The binder covers a surface made of helices and a connecting loop on a DUF2513 domain-containing protein from Pseudomonas, whose sequence here may be a single domain. All structures and binding effects described are computed predictions, not measurements.

Target: MRRDNELIFRVLSCIESGLDPLGSSYSEILQQLEHDYGVSGDCERVGDLQKSLEYQLEVLEDAAFVKKYSAHYDSPDKIFYRLMWSGHEYLDDKRKSCA

Starting antibody Fv: VH: QVQLQESGPGLVKPSETLSLTCTVSGGSILENNYYSGWIRQPPGKGLEWIGSIDDDGTTHYNPSLKSRVTISVDTSKNQFSLKMNSMTAADTAVYYCARAKISYISLSSPNLTGHLVYWGQGTLVTVSS VL: QSALTQPPSVSGAPGQRVAISCTGSSAKIGASNYVHWYQQLPRTAPKLLIYGSSRRLSGVPDRFSGSQSGTSASLVITGLQPEDEADYFCQSYDSSLGVWVFGTGTKVTVL

Structure prediction before any mutation:
Amino acid sequence: MRRDNELIFRVLSCIESGLDPLGSSYSEILQQLEHDYGVSGDCERVGDLQKSLEYQLEVLEDAAFVKKYSAHYDSPDKIFYRLMWSGHEYLDDKRKSCA
Amino acid sequence: QVQLQESGPGLVKPSETLSLTCTVSGGSILENNYYSGWIRQPPGKGLEWIGSIDDDGTTHYNPSLKSRVTISVDTSKNQFSLKMNSMTAADTAVYYCARAKISYISLSSPNLTGHLVYWGQGTLVTVSS
Amino acid sequence: QSALTQPPSVSGAPGQRVAISCTGSSAKIGASNYVHWYQQLPRTAPKLLIYGSSRRLSGVPDRFSGSQSGTSASLVITGLQPEDEADYFCQSYDSSLGVWVFGTGTKVTVL
Repeated sequence: MRRDNELIFRVLSCIESGLDPLGSSYSEILQQLEHDYGVSGDCERVGDLQKSLEYQLEVLEDAAFVKKYSAHYDSPDKIFYRLMWSGHEYLDDKRKSCA
Repeated sequence: QVQLQESGPGLVKPSETLSLTCTVSGGSILENNYYSGWIRQPPGKGLEWIGSIDDDGTTHYNPSLKSRVTISVDTSKNQFSLKMNSMTAADTAVYYCARAKISYISLSSPNLTGHLVYWGQGTLVTVSS
Repeated sequence: QSALTQPPSVSGAPGQRVAISCTGSSAKIGASNYVHWYQQLPRTAPKLLIYGSSRRLSGVPDRFSGSQSGTSASLVITGLQPEDEADYFCQSYDSSLGVWVFGTGTKVTVL
């Protein structure tokens, strides 16, 4: 798999727009992307989106664009992501470039 | 604990100018990705967006009101203001100040979304002779 | 400018399900737009309930849910409670006009 700039932008924007002090959960991010890509209710397409999303999140975490948080009382699938300084700078630069 | 408070006259004569100020406390009016704006609600009716000012000073106005509305910011007082000229009885409403969090949705299309996170308590403005 | 269309009122008994529709043109509600929802209790300012079409604000009960499909969005209240009696407004951004658009509002009555 490769980095997907459009998906990365949407993921980071979803996290930035969140109002929860814990950050954005994996489930919240996936649900927003299912809406954005028009794949809600299509199990095969959702599965493909999930694989790509998980790859992008791993790359973003390794690059310190996001910080992954896992609460000990939640299931293994309840993971939260918070935007790091580099993630904010990326979004700011992309918005200026689009102007 | 960001709080917004409207201030200004509750009574305005027809044809005169309404002037309202919103004071922001517990946060900065210069916070990135926030717009400051004004919404009104005539008694028993729905919400109407009047206009907003973004964090870089750019203004956006409801086209139906644009010719008589001015929104401005005073950063030294952490305030933003509404002026509305040529008031009529139809302008009688509760006026809210509000601040919205702004997000860009897509890299390939620079569309905005925004949701109104902070609201003032509202101030009734009556236009009467 | 045109408002987003909502039913003027809906009603239900305690414990029932009610749904509030929000419809508009593709410029107002579509793949590149999100819909936000506000609750207005009597004689109070509106408050944010749902943002990004389906994201609940912290402290909002999970009996409130939002969704969006095509040029329509929906707010659903399950397990209706007496304190849910209020006016509800949807809101989006009209990218063709650069303006913020509210729905016409829906009064929810608890029987």

Numbering is sequential along each chain. Heavy-chain CDR-H3 lies against target E6, F9, K94 and R95 and reaches the loop at G18 and L19. The light chain meets that loop too, along with the target helix bearing E28, Q31, Q32, H35 and D36. Each variant is compared with the parent sequence, meaning the best design so far.

## Heavy-chain H60Y

Q: Heavy-chain H60, in CDR-H2, has no lasting contact with the target. Evaluate H60Y: is the predicted binder better, worse or equivalent?

A: Equivalent, so the parent sequence stays. Tyrosine makes no lasting contact either, which probably leaves its larger ring nothing to contribute.

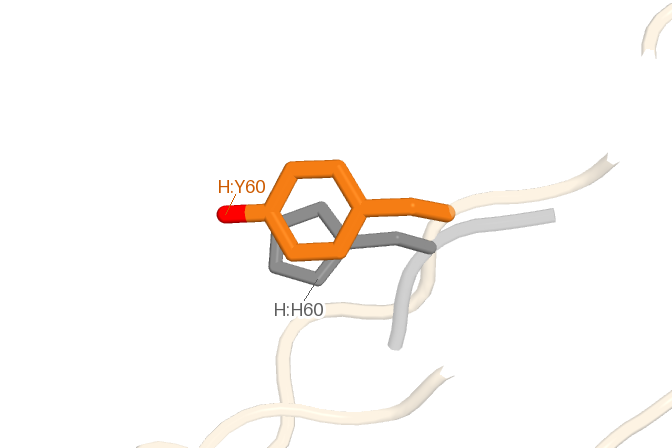
Heavy-chain H60Y has no target residue near enough to draw; close-ups show old side chains in gray, new ones in orange and target residues in blue. Dashes in these pictures mark polar contacts in a single prediction; only those that persist from model to model count as bonds in the text.

## Heavy-chain S103E and light-chain N33S

Q: Heavy-chain S103 in CDR-H3 grazes target S17, and light-chain N33 in CDR-L1 grazes target H35. Do S103E and N33S make the binder stickier in the prediction?

A: No, far less sticky, and both are dropped. The variant cannot be placed reliably on the target. Glutamate might crowd the site or repel nearby target E16, but the two mutations cannot be judged separately.

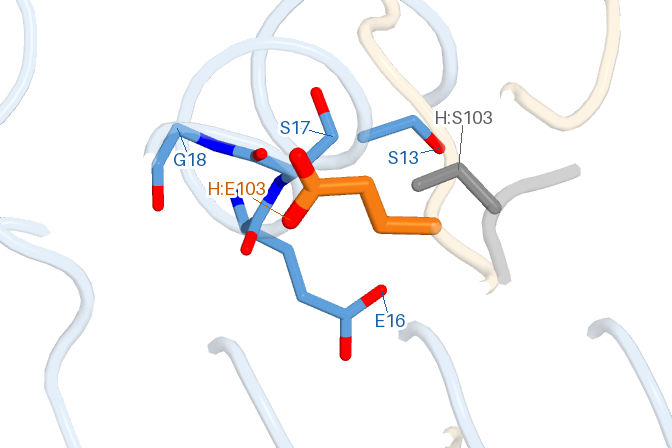
Heavy-chain S103E, overlaid on the parent's pose, is shown with target S13, E16, S17 and G18.

## Heavy-chain H115M and light-chain S53T

Q: Heavy-chain H115 in CDR-H3 rests against target L19, while light-chain S53 in CDR-L2 has no stable contact. Do H115M and S53T give better predicted affinity than the parent sequence has?

A: Yes, better affinity, and both carry forward. M115 only brushes target S17 and L19, but heavy-chain K101 now leans on L19, and T53 meets target H35. Threonine's extra methyl group may help it cover that ring, though either mutation could be responsible.

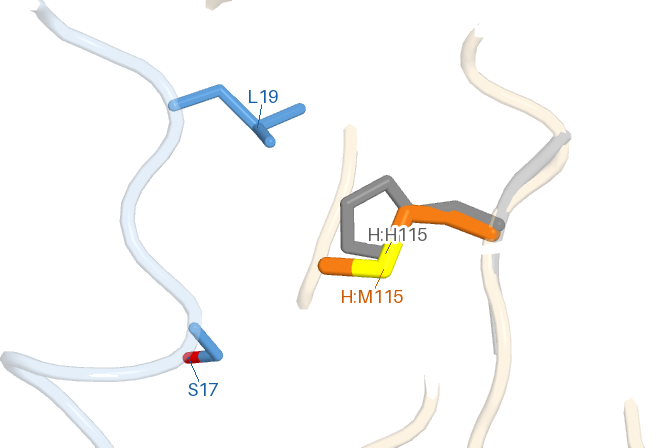
Heavy-chain H115M is shown with target S17 and L19.

## Light-chain Y34A and R55D

Q: Light-chain Y34 in CDR-L1 lies against target Q32, H35 and D36, hydrogen-bonding to D36. Light-chain R55 in CDR-L2 forms a salt bridge with target E28 and hydrogen bonds to S17, S24 and the C14 backbone. Going by the prediction, should Y34A and R55D be avoided?

A: Yes, predicted binding drops sharply, and the parent sequence stays. No dependable pose emerges. Alanine lacks the ring and hydroxyl, while aspartate would bring a negative charge near E28, so both plausibly do harm.

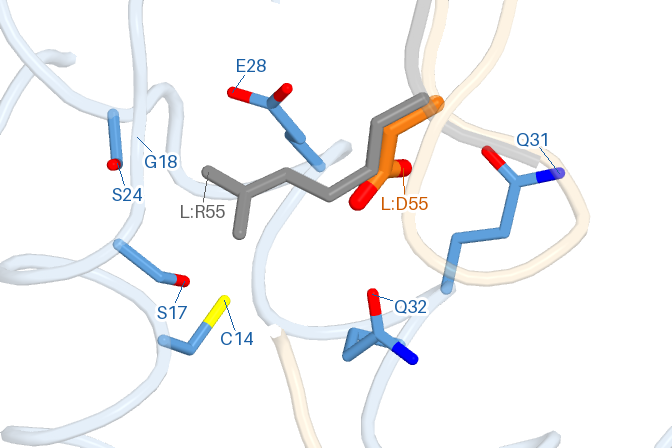
Light-chain R55D, overlaid on the parent's pose, is shown with target C14, S17, G18, S24, E28, Q31 and Q32.

## Heavy-chain S103W and light-chain Y51D

Q: Heavy-chain S103 skims target S13 and S17. Light-chain Y51, a framework residue, covers target G18 and L19 and hydrogen-bonds to the L19 backbone. Evaluate S103W with Y51D: is the predicted binder better, worse or equivalent?

A: Much worse, so neither is kept. W103 settles against S17, but D51 hardly reaches L19, and light-chain R55 loses its salt bridge to target E28 and its packing against C14. A short, charged side chain seems a poor partner for leucine, although the bulky tryptophan may share the blame.

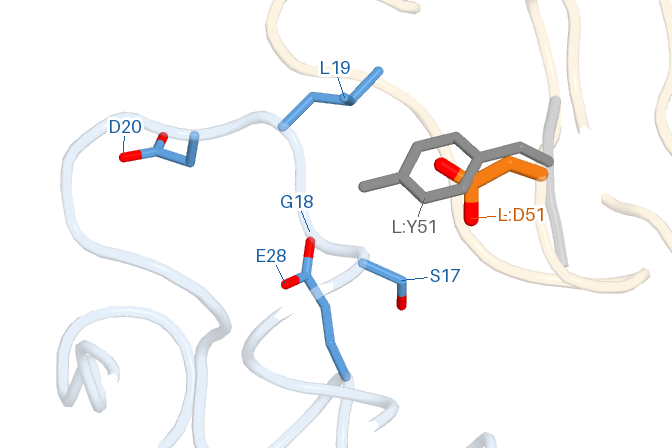
Light-chain Y51D is shown with target S17, G18, L19, D20 and E28.

## Light-chain S54H

Q: Light-chain S54, in CDR-L2, makes only glancing contact with target Q31. Does S54H make the modelled binder stickier?

A: Yes, stickier, and H54 joins the parent sequence. It lies against target Q31 and H35, probably covering helix surface that serine is too small to reach.

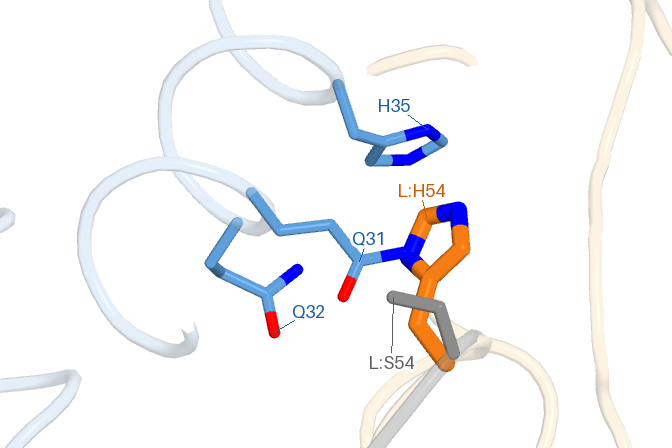
Light-chain S54H is shown with target Q31, Q32 and H35.

## Heavy-chain N33Q and Y104I

Q: Heavy-chain N33 in CDR-H1 hydrogen-bonds to target E16. Heavy-chain Y104 in CDR-H3 sits against target F9 and R95, with a backbone hydrogen bond to S13. Do N33Q and Y104I improve predicted affinity?

A: No, it is about equal, and the parent sequence stays. Q33 keeps the hydrogen bond and also rests on E16, while I104 preserves tyrosine's contacts. Heavy-chain L107 slips off target N5. Position 104 seems to need hydrophobic bulk more than an aromatic ring.

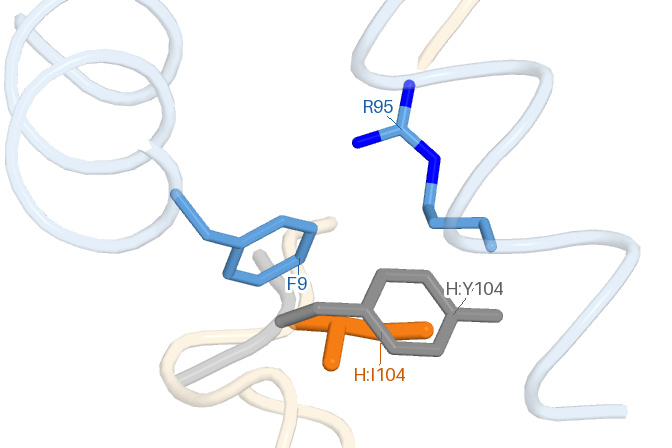
Heavy-chain Y104I is shown with target F9 and R95.

## Heavy-chain N111G

Q: Heavy-chain N111, in CDR-H3, has no persistent target contact. Do the predictions say N111G should be avoided?

A: Not necessarily; it is predicted to be neutral, and is not adopted. Glycine makes no persistent contact either, so the asparagine side chain appears dispensable.

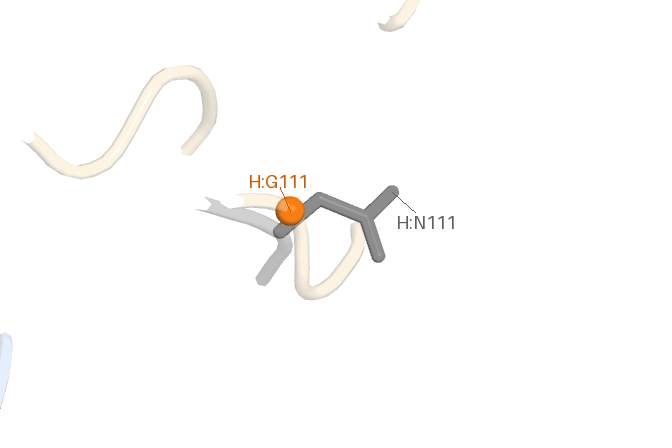
Heavy-chain N111G is shown with no target residue in drawing range.

## Heavy-chain N32G

Q: Heavy-chain N32, in CDR-H1, does not consistently touch the target. Evaluate N32G: is the predicted binder better, worse or equivalent?

A: Equivalent, leaving the parent sequence unchanged. Glycine gains no contact, and the loop apparently tolerates the added flexibility.

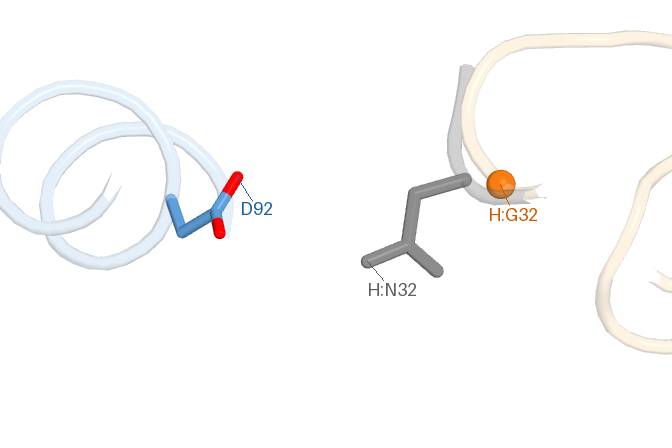
Heavy-chain N32G is shown with target D92.

## Light-chain H54V and L57V

Q: In CDR-L2, light-chain H54 rests on target Q31 and H35, and light-chain L57 on target L19. Are H54V and L57V predicted to make the binder stickier?

A: Yes, stickier, and both carry forward. V54 nestles against Q31, Q32 and H35, while V57 only grazes L19. Light-chain T53 packs against H35, and light-chain R55 gains contact with target Q32 but loses its hydrogen bond to S17. Compact, branched valine may seat the loop more closely on the helix, though the credit belongs to the pair.

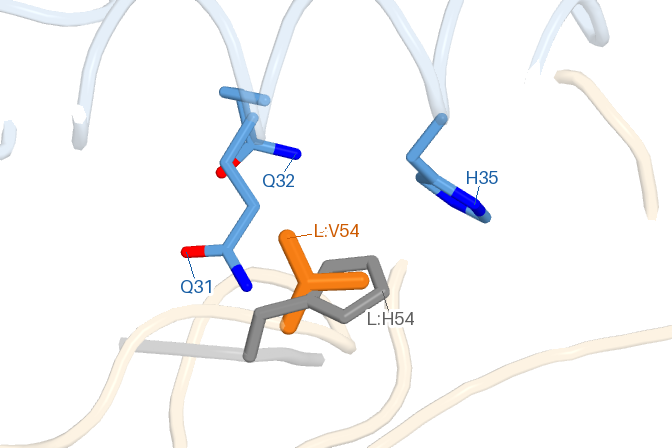
Light-chain H54V is shown with target Q31, Q32 and H35.

## Heavy-chain L30I and S109R

Q: Neither heavy-chain L30 in CDR-H1 nor heavy-chain S109 in CDR-H3 holds a target contact. Do L30I and S109R give better computed affinity than the parent sequence has?

A: No, about equal affinity, so neither is kept. Heavy-chain P110 now meets target C98, but the new side chains find no steady partner, which likely explains the lack of change.

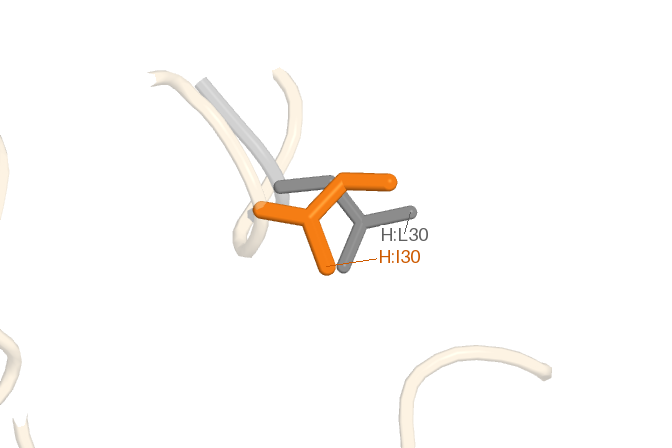
Heavy-chain L30I is shown with no target residue close enough to include.

## Heavy-chain K101S and V117F

Q: In CDR-H3, heavy-chain K101 hydrogen-bonds to the backbone of target E16 and G18 and lies along S17. Heavy-chain V117 touches target L19. On predicted binding, should K101S and V117F be avoided?

A: Yes, predicted binding falls steeply, and both are discarded. F117 still meets L19, but S101 loses hold of the target. Lysine's long reach to the backbone carbonyls at the helix end is the likelier loss, though crowding by phenylalanine cannot be excluded.

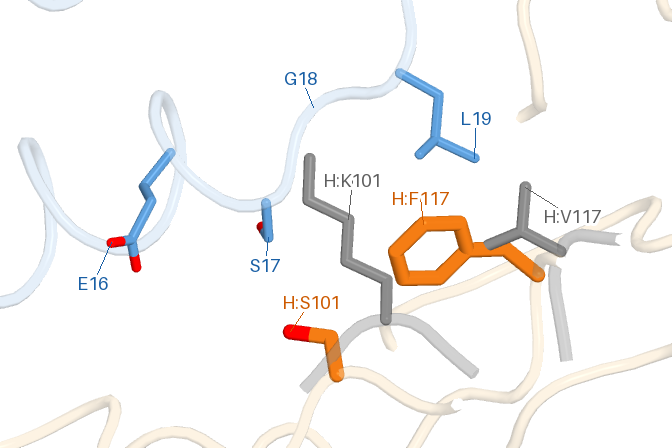
Heavy-chain K101S and V117F are shown with target E16, S17, G18 and L19.

## Light-chain T53S and V54S

Q: Light-chain T53 contacts target H35, and light-chain V54 contacts target Q31, Q32 and H35. Evaluate T53S with V54S: is the predicted binder better, worse or equivalent?

A: Much worse, and the parent sequence stands. The serines only skim H35 and Q31, even as light-chain R55 regains its hydrogen bond to target S17. Together with the earlier gains here, this suggests that the helix favors more side-chain surface than serine offers.

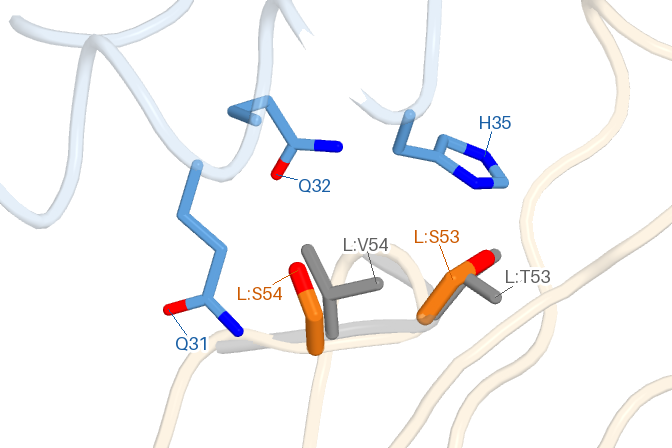
Light-chain V54S and T53S are shown with target Q31, Q32 and H35.

## Heavy-chain D55E

Q: Heavy-chain D55, in CDR-H2, has no stable target contact. Is D55E expected to make the binder stickier?

A: No, about equally sticky, so it is set aside. Glutamate keeps the charge and also finds no partner. Heavy-chain P110 gains contact with target C98 while heavy-chain L107 loses its packing against target E6, with no apparent net effect.

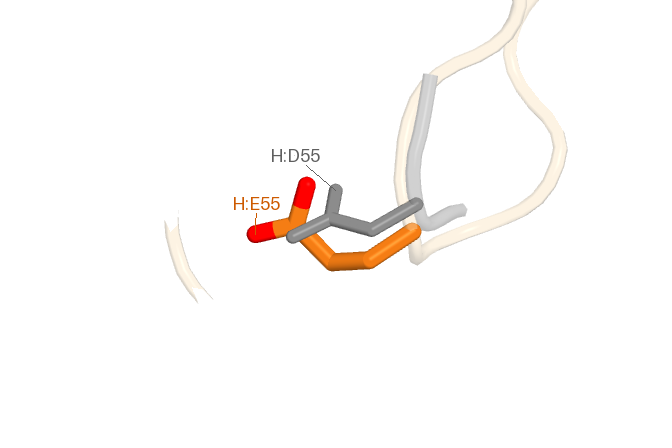
Heavy-chain D55E is shown without target residues, as none is near enough.

## Heavy-chain T113D

Q: Heavy-chain T113, in CDR-H3, makes no sustained target contact. Does T113D give better predicted affinity than the parent sequence has?

A: No, far poorer affinity, and it is not kept. D113 has no sustained contact either, but heavy-chain Y104 comes away from target F9. The contacts do not fully explain so large a drop; the new charge may disturb the loop's shape.

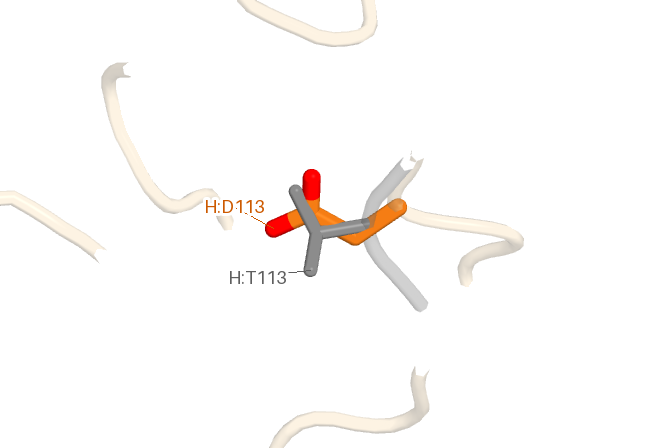
Heavy-chain T113D is shown with no target residue near enough to draw.

## The resulting design

The best design carries heavy-chain H115M and light-chain S53T, S54V and L57V. It is predicted to bind far better than the starting antibody, with moderate confidence in the modelled interface.

Final sequence: VH: QVQLQESGPGLVKPSETLSLTCTVSGGSILENNYYSGWIRQPPGKGLEWIGSIDDDGTTHYNPSLKSRVTISVDTSKNQFSLKMNSMTAADTAVYYCARAKISYISLSSPNLTGMLVYWGQGTLVTVSS VL: QSALTQPPSVSGAPGQRVAISCTGSSAKIGASNYVHWYQQLPRTAPKLLIYGTVRRVSGVPDRFSGSQSGTSASLVITGLQPEDEADYFCQSYDSSLGVWVFGTGTKVTVL

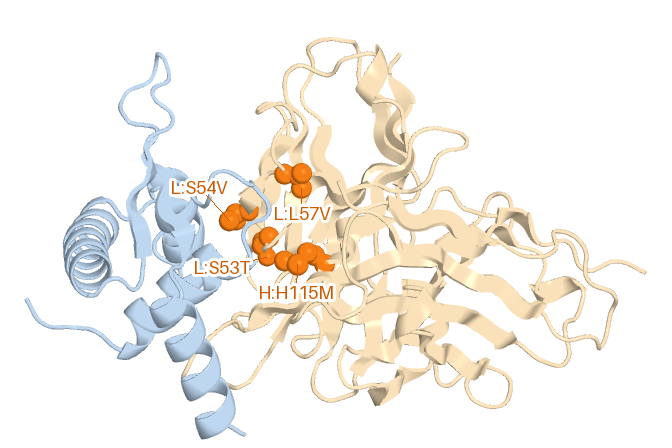
The whole final complex shows the target in pale blue, the binder in pale orange and side chains that differ from the start as orange spheres.

## What this target wants

The predictions favor more coverage of target Q31, Q32 and H35 than serines provide, with branched threonine and valine at light-chain 53 and 54 in the best design. They favor keeping light-chain Y34 beside target D36, light-chain Y51 over target G18 and L19, and positively charged light-chain R55 opposite target E28.

On the heavy chain, they favor the long K101 reaching the target backbone at E16 and G18, and hydrophobic side chains around target F9. Tyrosine or isoleucine serves at 104, and L107, never varied, also lies there.

The predictions disfavor stripping down the side chains at light-chain 34, 51, 53, 54 and 55 or heavy-chain 101, although that evidence comes from paired mutations. Every variant that introduces a new negative charge fares far worse, and both pairs that replace heavy-chain S103 do too. Mutations without target contact are mostly neutral, but heavy-chain T113D suggests caution within CDR-H3 even where a residue does not touch the target.